# Mutating an antibody Fv against an RNA-binding S4 domain-containing protein

The target is an RNA-binding S4 domain-containing protein from an Erysipelotrichia bacterium.

Target sequence (its residues carry no prefix): MIVKINTEYIELQQFLKLTDWISSGGEAKIAVKKLKIKIDGAEENRRGRKIYPGSIVEIENKKYEVK

Starting Fv (heavy chain H: and light chain L:, each numbered sequentially): VH: QVQLQQPGAELVKPGASVKLSCKASGYDNELAFMHWVKQRPGRGLEWIGRINTAIDLPAYNEKFKSKATLQVDKPSSTAYMQLSSLTSEDSAVYYCARDERFQRKRREYWGQGTTLTVSS VL: QAVVTQESALTTSPGETVTLTCRSSTGAVTDDDEANWVQEKPDHLFTGLIGGKPNRQPGVPARFSGSLIGDKAALTITGGQTEDEAIYFCALELDDHLVFGGGTKLTVL

Computed backbone of the complex, before any changes:
């Protein structure tokens, strides 16, 4: 699935909201601990992780390409 | 299609607890919130809370924080709401509503409700 | 603490256009806070009509549309029909809470 951003980057917590895994930023702290998240093949659990165009984000069994 | 199955009625005594169920079927979207709503005659709808089923995280209306506990059992696709310390004020119809979000679309499906009667 | 306010009752006639409104006590309803609209018919039959951005749920007739008018969310029924006689609730997502309005009883005469 392709996710387009019109900013220099998007933080992981913003990405989780954009992709409907959470409904508010308040859920992000819990979500990063409970979800299996990989960014460019590396496990990630920091809600402030910056994601740039060209990155591949995997959440559980779903795969996203940021552009 | 998406169906939510709730028991039609529950009869309980004051002071007891009850666990209301809501079994979802016919969905293929795992990203969903399950809402619980209380309706009494002439009093409209009161939102009790919701559970984010993807991360097993409830959010509650402050009015209901000490009354309701929301849970989900993913293997059985069943959401639960436990109501504690029941009084006559808890007699109502209780609905579950599944809130699915997918690609800028929002779909909402309602159960037919469980009529809870708290009677001495 | 937030209160969501709707007209208590409205009357319309078949073929007429009617608009129901939904106001928040906490401020203007924004594009990102689009109201959810739910129809209640007799015997506790609840049907979701509009959710999120103005997105009609599958199977909901095209005569139903959601919008923002000024500071309020609005549900417009264009060319109302007798079967549209029902109670209509709006619900606003305010922070992590969903707040229902009191409902509007629509009578079609």
């Amino acid at each position: 699935m392709i996710v387009k951003i019109n900013t220099e980057y998007i933080e992981l917590q913003q990405f989780l909201k954009l992709t409907d895994w959470i409904s508010s930023g308040g859920e992000a702290k819990i979500a990063v601990k409970k979800l299996k998240i990989k960014i460019d093949g590396a496990e990630e659990n920091r809600r402030g992780r910056k994601i740039y165009p060209g990155s591949i984000v995997e959440i559980e069994n779903k795969k996203y390409e940021v552009k | 299609q998406v169906q939510l199955q709730q028991p039609g009625a529950e009869l309980v005594k004051p002071g007891a607890s009850v666990k209301l169920s809501c079994k979802a079927s016919g969905y293929d979207n795992e990203l969903a919130f399950m809402h619980w709503v209380k309706q009494r005659p002439g009093r409209g709808l009161e939102w009790i809370g919701r559970i984010n089923t993807a991360i097993d995280l409830p959010a509650y209306n402050e009015k209901f924080k000490s009354k309701a506990t929301l849970q989900v059992d993913k293997p059985s696709s069943t959401a639960y709401m436990q109501l504690s310390s029941l009084t006559s004020e808890d007699s109502a119809v209780y609905y579950c509503a599944r809130d699915e979000r997918f690609q800028r679309k929002r779909r909402e499906y309602w159960g037919q409700g469980t009529t809870l009667t708290v009677s001495s | 603490q937030a209160v969501v306010t709707q007209e208590s009752a409205l009357t319309t006639s078949p073929g007429e256009t009617v608009t129901l409104t939904c106001r928040s006590s906490t401020g203007a309803v924004t594009d990102d806070d689009e109201a959810n609209w739910v129809q209640e018919k007799p015997d506790h039959l609840f049907t979701g009509l509009i959710g999120g951005k103005p997105n009609r749920q599958p199977g909901v007739p095209a005569r139903f549309s959601g919008s923002l008018i000024g500071d309020k969310a609005a549900l417009t029924i264009t060319g109302g029909q007798t079967e549209d006689e029902a109670i209509y609730f709006c619900a606003l997502e305010l922070d992590d809470h969903l707040v229902f309005g009191g409902g509007t009883k629509l009578t079609v005469l």

All structures and binding outcomes here are computed predictions, with no experimental affinity measurements behind them.

## L:Asp96Leu

Problem: L:Asp96, in CDR-L3, hydrogen-bonds to the target's Ser24. Is L:Asp96Leu predicted to be a gain-of-affinity substitution?

Solution: No, it reduces predicted affinity, and the starting design remains the current lead. Leucine only grazes Ser24. Its hydrocarbon side chain cannot accept a hydrogen bond, so the mutant probably gives up a polar contact for very little packing.

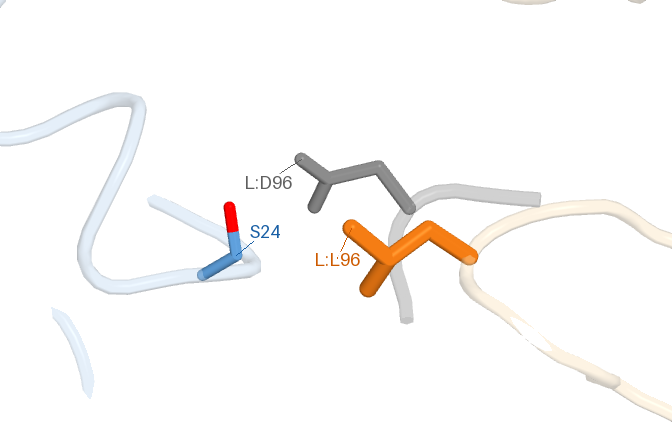
L:Asp96Leu beside target Ser24, with the old side chain in gray, the new one in orange and target residues in blue. Each close-up shows one of several predicted models, with close polar atoms joined by dashes; the text goes by what most predictions agree on, which may be fewer bonds.

## H:Glu30Tyr and H:Ile55Phe

Problem: H:Glu30, in CDR-H1, has no persistent target contact. H:Ile55, in CDR-H2, packs against Glu27, Ala31 and Leu35, and makes a backbone hydrogen bond to Lys34. If you tried H:Glu30Tyr with H:Ile55Phe, what outcome for binding would you anticipate?

Solution: A large predicted decline, so neither mutation is kept. The model cannot place this mutant on the target with confidence. A rigid ring may fit poorly where isoleucine meets the target's helix, but this pair cannot separate the two mutations' effects.

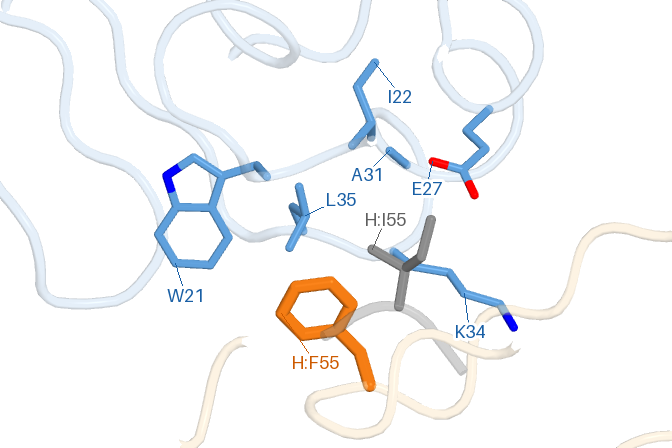
H:Ile55Phe with target Trp21, Ile22, Glu27, Ala31, Lys34 and Leu35.

## H:Ala54Leu

Problem: H:Ala54, in CDR-H2, rests against Trp21 in a target loop. Is H:Ala54Leu an upgrade over the current lead for predicted binding?

Solution: No, it is a predicted downgrade, and alanine stays. Leucine also packs against Trp21 but picks up no new partner. The contacts do not explain the loss, though a methyl group may be all that fits comfortably here.

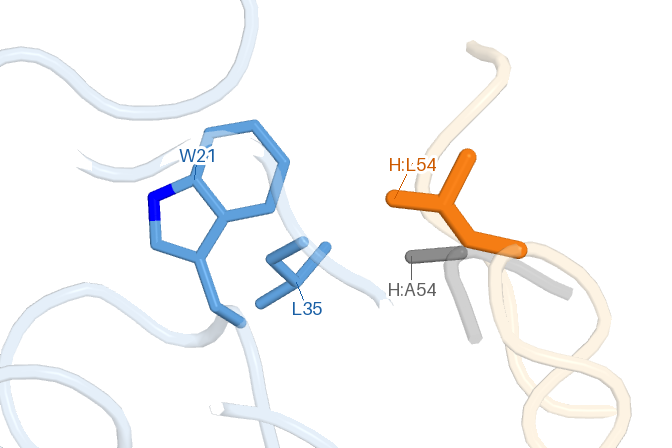
H:Ala54Leu near target Trp21 and Leu35.

## H:Asn52Lys

Problem: H:Asn52, in CDR-H2, hydrogen-bonds to both the Trp21 backbone and Glu27. Is H:Asn52Lys likely to be harmful to binding?

Solution: Yes, it is predicted to be very harmful and is discarded. No reliable binding pose emerges. Lysine could in principle pair with Glu27, but its long chain probably cannot reproduce the geometry by which a short amide links two parts of the target.

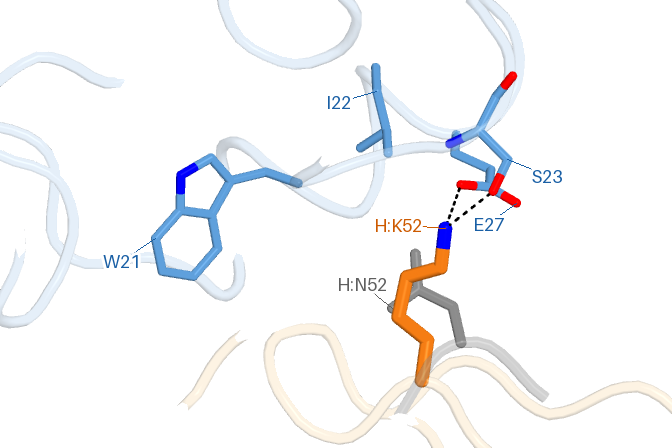
H:Asn52Lys with target Trp21, Ile22, Ser23 and Glu27.

## L:Leu98Thr

Problem: L:Leu98, in CDR-L3, makes no lasting contact with the target. Is L:Leu98Thr predicted to be a gain-of-affinity substitution?

Solution: Yes, predicted affinity improves, and this mutant becomes the current lead. Threonine has no lasting target contact either, but H:Arg50 gains a salt bridge to Glu27. The effect appears indirect: a smaller residue may let the neighboring loops settle so that the arginine reaches the acid.

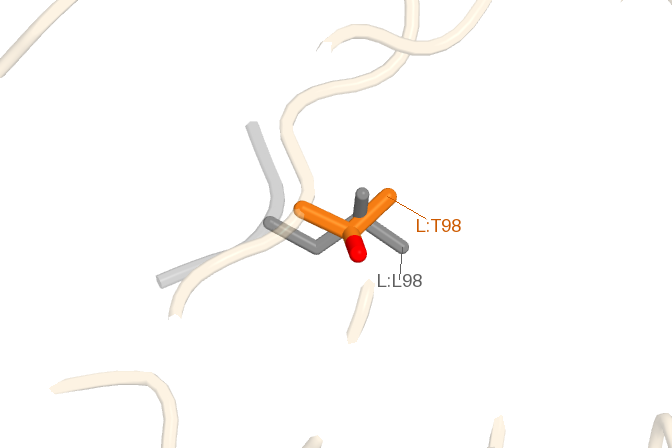
L:Leu98Thr, with no target residue near enough to be drawn.

## H:Leu57Val and L:Asp96Thr

Problem: H:Leu57, in CDR-H2, packs against Glu27 and Ile30 on the target's helix. In the current lead, L:Asp96 only brushes Ser24. If you tried H:Leu57Val with L:Asp96Thr, what outcome for binding would you anticipate?

Solution: A predicted decline, so both are dropped. Valine keeps the Ile30 contact but loses Glu27, and threonine has no regular target partner. The shorter valine probably covers less of the helix, although either mutation could account for the loss.

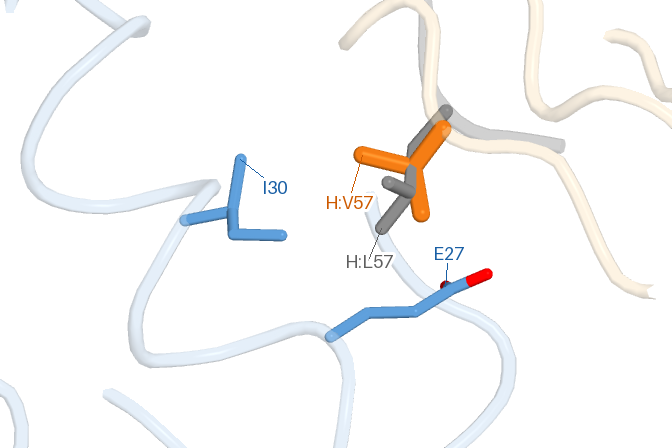
H:Leu57Val beside target Glu27 and Ile30.

## H:Leu31Lys

Problem: H:Leu31, in CDR-H1, lies against Asp20, Trp21 and Lys62. Is H:Leu31Lys an upgrade over the current lead for predicted binding?

Solution: No, it is predicted to be a sideways move, and leucine is retained. Lysine still packs against Asp20 and Trp21 but leaves Lys62, while H:Ile55 regains contact with Glu27. The lysine's methylene groups can probably stand in for leucine, and its charge brings no salt bridge to Asp20.

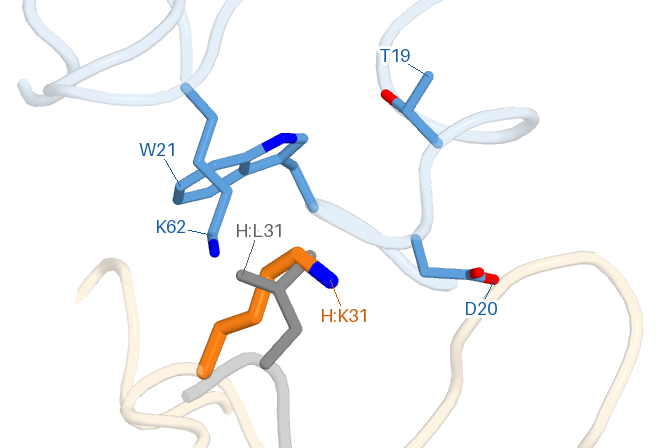
H:Leu31Lys with target Thr19, Asp20, Trp21 and Lys62.

## H:Phe102Asp

Problem: H:Phe102, in CDR-H3, packs against the target's Met1. Is H:Phe102Asp likely to be harmful to binding?

Solution: Yes, it is predicted to be harmful, so phenylalanine stays. Aspartate loses Met1 and makes only glancing contact with Asp20. Removing a hydrophobic contact and placing one carboxylate near another could both contribute.

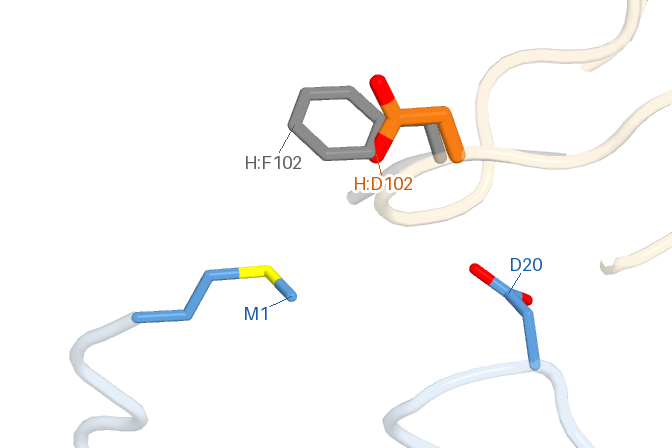
H:Phe102Asp near target Met1 and Asp20.

## H:Ile55Thr

Problem: In the current lead, H:Ile55 packs against Ala31 and Leu35 and keeps its backbone hydrogen bond to Lys34. Is H:Ile55Thr predicted to be a gain-of-affinity substitution?

Solution: No, predicted affinity falls sharply, and the mutant is set aside. It yields no dependable pose. Threonine branches at the same carbon as isoleucine but is smaller and polar, so it probably leaves this nonpolar patch poorly covered.

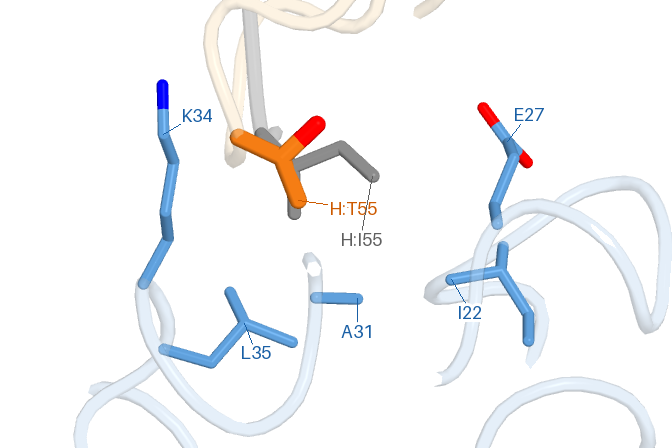
H:Ile55Thr with target Ile22, Glu27, Ala31, Lys34 and Leu35.

## H:Ile55Trp

Problem: H:Ile55 still sits against Ala31 and Leu35, with a backbone hydrogen bond to Lys34. If you tried H:Ile55Trp, what outcome for binding would you anticipate?

Solution: A steep predicted decline, and isoleucine remains. Again the model finds no convincing placement. Tryptophan offers ample hydrophobic surface but is probably too bulky. Taken with threonine and the earlier phenylalanine pair, this suggests that the site needs a particular size and shape as well as nonpolar character.

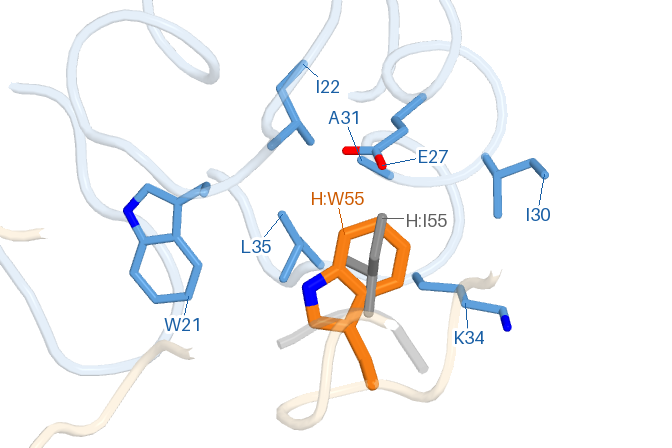
H:Ile55Trp with target Trp21, Ile22, Glu27, Ile30, Ala31, Lys34 and Leu35.

## H:Phe33Tyr

Problem: H:Phe33, in CDR-H1, packs against the loop residues Ile22 and Ser23. Is H:Phe33Tyr an upgrade over the current lead for predicted binding?

Solution: Yes, it is a predicted upgrade and joins L:Leu98Thr in the current lead. Tyrosine hydrogen-bonds to the backbone and side chain of Ser23 and to Glu27. It packs against both residues, though no longer against Ile22. The added hydroxyl, which can donate and accept hydrogen bonds, probably satisfies polar groups that phenylalanine cannot.

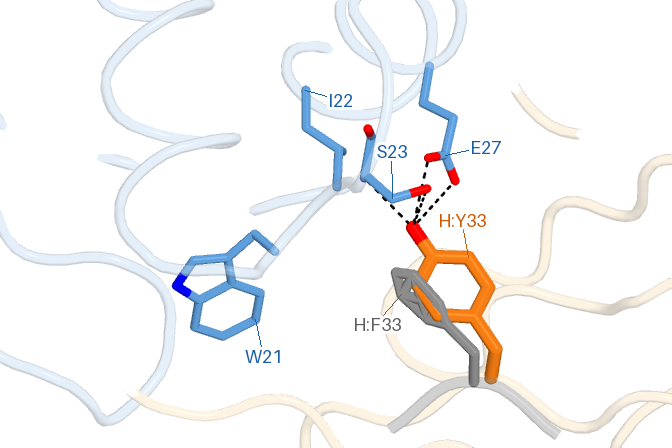
H:Phe33Tyr with target Trp21, Ile22, Ser23 and Glu27.

## L:Glu34Tyr and L:Glu93Gln

Problem: Neither L:Glu34, in CDR-L1, nor L:Glu93, in CDR-L3, has a consistent target contact. Is L:Glu34Tyr with L:Glu93Gln likely to be harmful to binding?

Solution: No, the pair is predicted to be beneficial, and both mutations enter the current lead. L:Tyr34 packs against Ser23, while L:Gln93 hydrogen-bonds to that serine's backbone and side chain. Glutamine can donate hydrogen bonds, which a charged glutamate cannot, and shedding two negative charges may also suit a site containing Asp20 and Glu27. Neither mutation is tested alone, so the credit belongs to the pair.

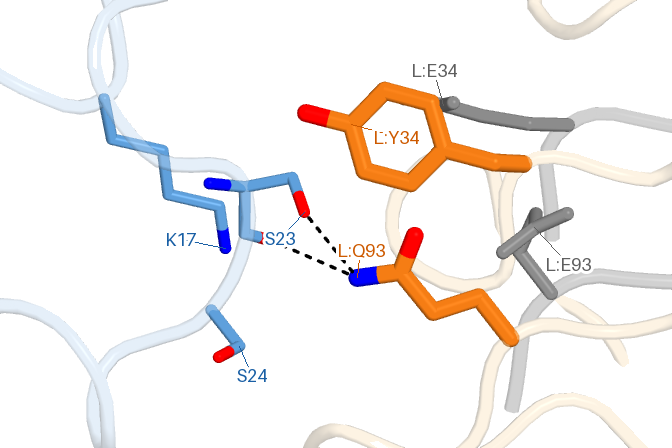
L:Glu93Gln and L:Glu34Tyr with target Lys17, Ser23 and Ser24.

## H:Asn52Tyr and L:Tyr34Trp

Problem: H:Asn52 links the Trp21 backbone and Glu27 by hydrogen bonds, and L:Tyr34 packs against Ser23. Is H:Asn52Tyr with L:Tyr34Trp predicted to give a gain of affinity?

Solution: No, it greatly reduces predicted affinity, and the current lead stands. The binder shifts on the target. H:Tyr52 bonds to the Trp21 backbone and packs against that residue but loses Glu27, while L:Trp34 meets Asp20 instead of Ser23. H:Tyr33 loses its hydrogen bonds and packing with Ser23.

New contacts appear elsewhere: H:Asp28 makes a backbone hydrogen bond to Asn61, H:Glu30 touches Glu60, and H:Ile55 touches Ile30. These evidently do not compensate. Either enlarged side chain, or both, may push the binder away from Ser23.

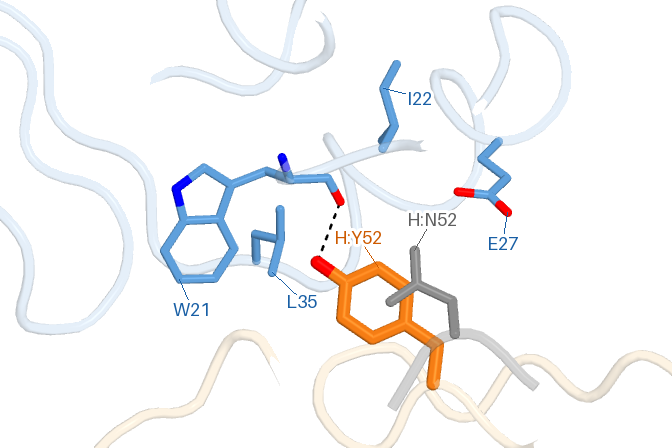
H:Asn52Tyr with target Trp21, Ile22, Glu27 and Leu35.

## H:Asn52Asp

Problem: H:Asn52 retains its hydrogen bonds to the Trp21 backbone and Glu27 in the current lead. If you tried H:Asn52Asp, what outcome for binding would you anticipate?

Solution: A large predicted decline, so asparagine stays. No well-defined pose is found. Aspartate is nearly the same shape, but it lacks the amide's hydrogen-bond donor and would put negative charge next to Glu27. Together with the lysine and tyrosine mutants, this suggests a need for a side chain that is both compact and able to donate hydrogen bonds.

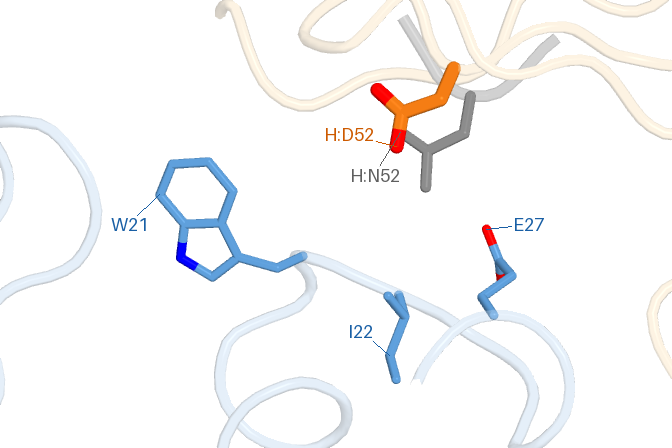
H:Asn52Asp overlaid on the current lead's pose, with target Trp21, Ile22 and Glu27.

## H:Gln103Met and H:Arg106His

Problem: In CDR-H3, H:Gln103 makes a backbone hydrogen bond to Asp20, while H:Arg106 has no stable target contact. Is H:Gln103Met with H:Arg106His an upgrade over the current lead for predicted binding?

Solution: No, it is a predicted downgrade, and neither is carried forward. Methionine preserves the backbone bond, and histidine likewise finds no stable partner. However, L:Gln93 loses its hydrogen bonds to the Ser23 backbone and side chain. A change in CDR-H3 may disturb the adjacent light chain, but which mutation is responsible is unresolved.

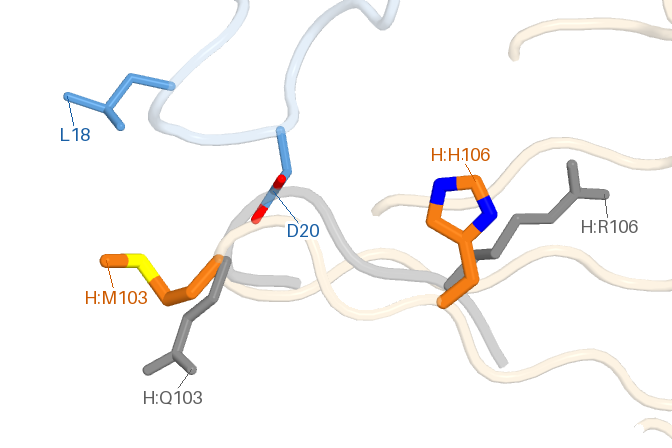
H:Gln103Met and H:Arg106His with target Leu18 and Asp20.

## The resulting design

The best design overall carries H:Phe33Tyr, L:Glu34Tyr, L:Glu93Gln and L:Leu98Thr. It is predicted to bind far better than the starting Fv, and its interface is modelled with confidence.

Final sequence: VH: QVQLQQPGAELVKPGASVKLSCKASGYDNELAYMHWVKQRPGRGLEWIGRINTAIDLPAYNEKFKSKATLQVDKPSSTAYMQLSSLTSEDSAVYYCARDERFQRKRREYWGQGTTLTVSS VL: QAVVTQESALTTSPGETVTLTCRSSTGAVTDDDYANWVQEKPDHLFTGLIGGKPNRQPGVPARFSGSLIGDKAALTITGGQTEDEAIYFCALQLDDHTVFGGGTKLTVL

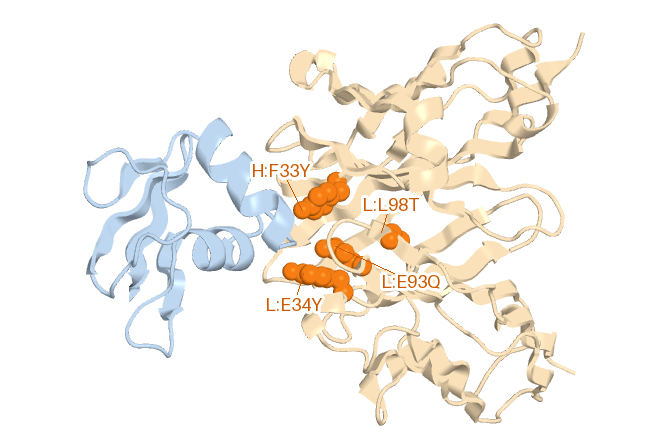
The final complex, with the target in pale blue, the binder in pale orange and side chains that differ from the start as orange spheres.

## What this target wants from a binder

The predictions favor a network of hydrogen bonds around Ser23 and Glu27. H:Tyr33 engages both, and H:Arg50 bonds to Ser23 while forming a salt bridge with Glu27. H:Asn52 ties Glu27 to the Trp21 backbone and appears to need its small, neutral amide. From the light chain, L:Gln93 and L:Tyr34 are favored together for bonding to and covering Ser23, and L:Thr98 seems to help indirectly.

Beside this network, the predictions favor closely fitted aliphatic side chains: H:Ile55 against Ala31 and Leu35, H:Leu57 against Glu27 and Ile30, and the small H:Ala54 against Trp21. H:Leu31 is more forgiving, since lysine serves about as well. Backbone hydrogen bonds complete the interface, from H:Ile55 and H:Asp56 to Lys34 and from H:Gln103 and H:Arg104 to Asp20.

The predictions argue most strongly against charge or bulk in place of H:Asn52, and against an aromatic or small polar residue in place of H:Ile55. They also disfavor leucine in place of H:Ala54 or L:Asp96, an acid in place of H:Phe102 near Asp20, and changes that cost the hydrogen bonds to Ser23.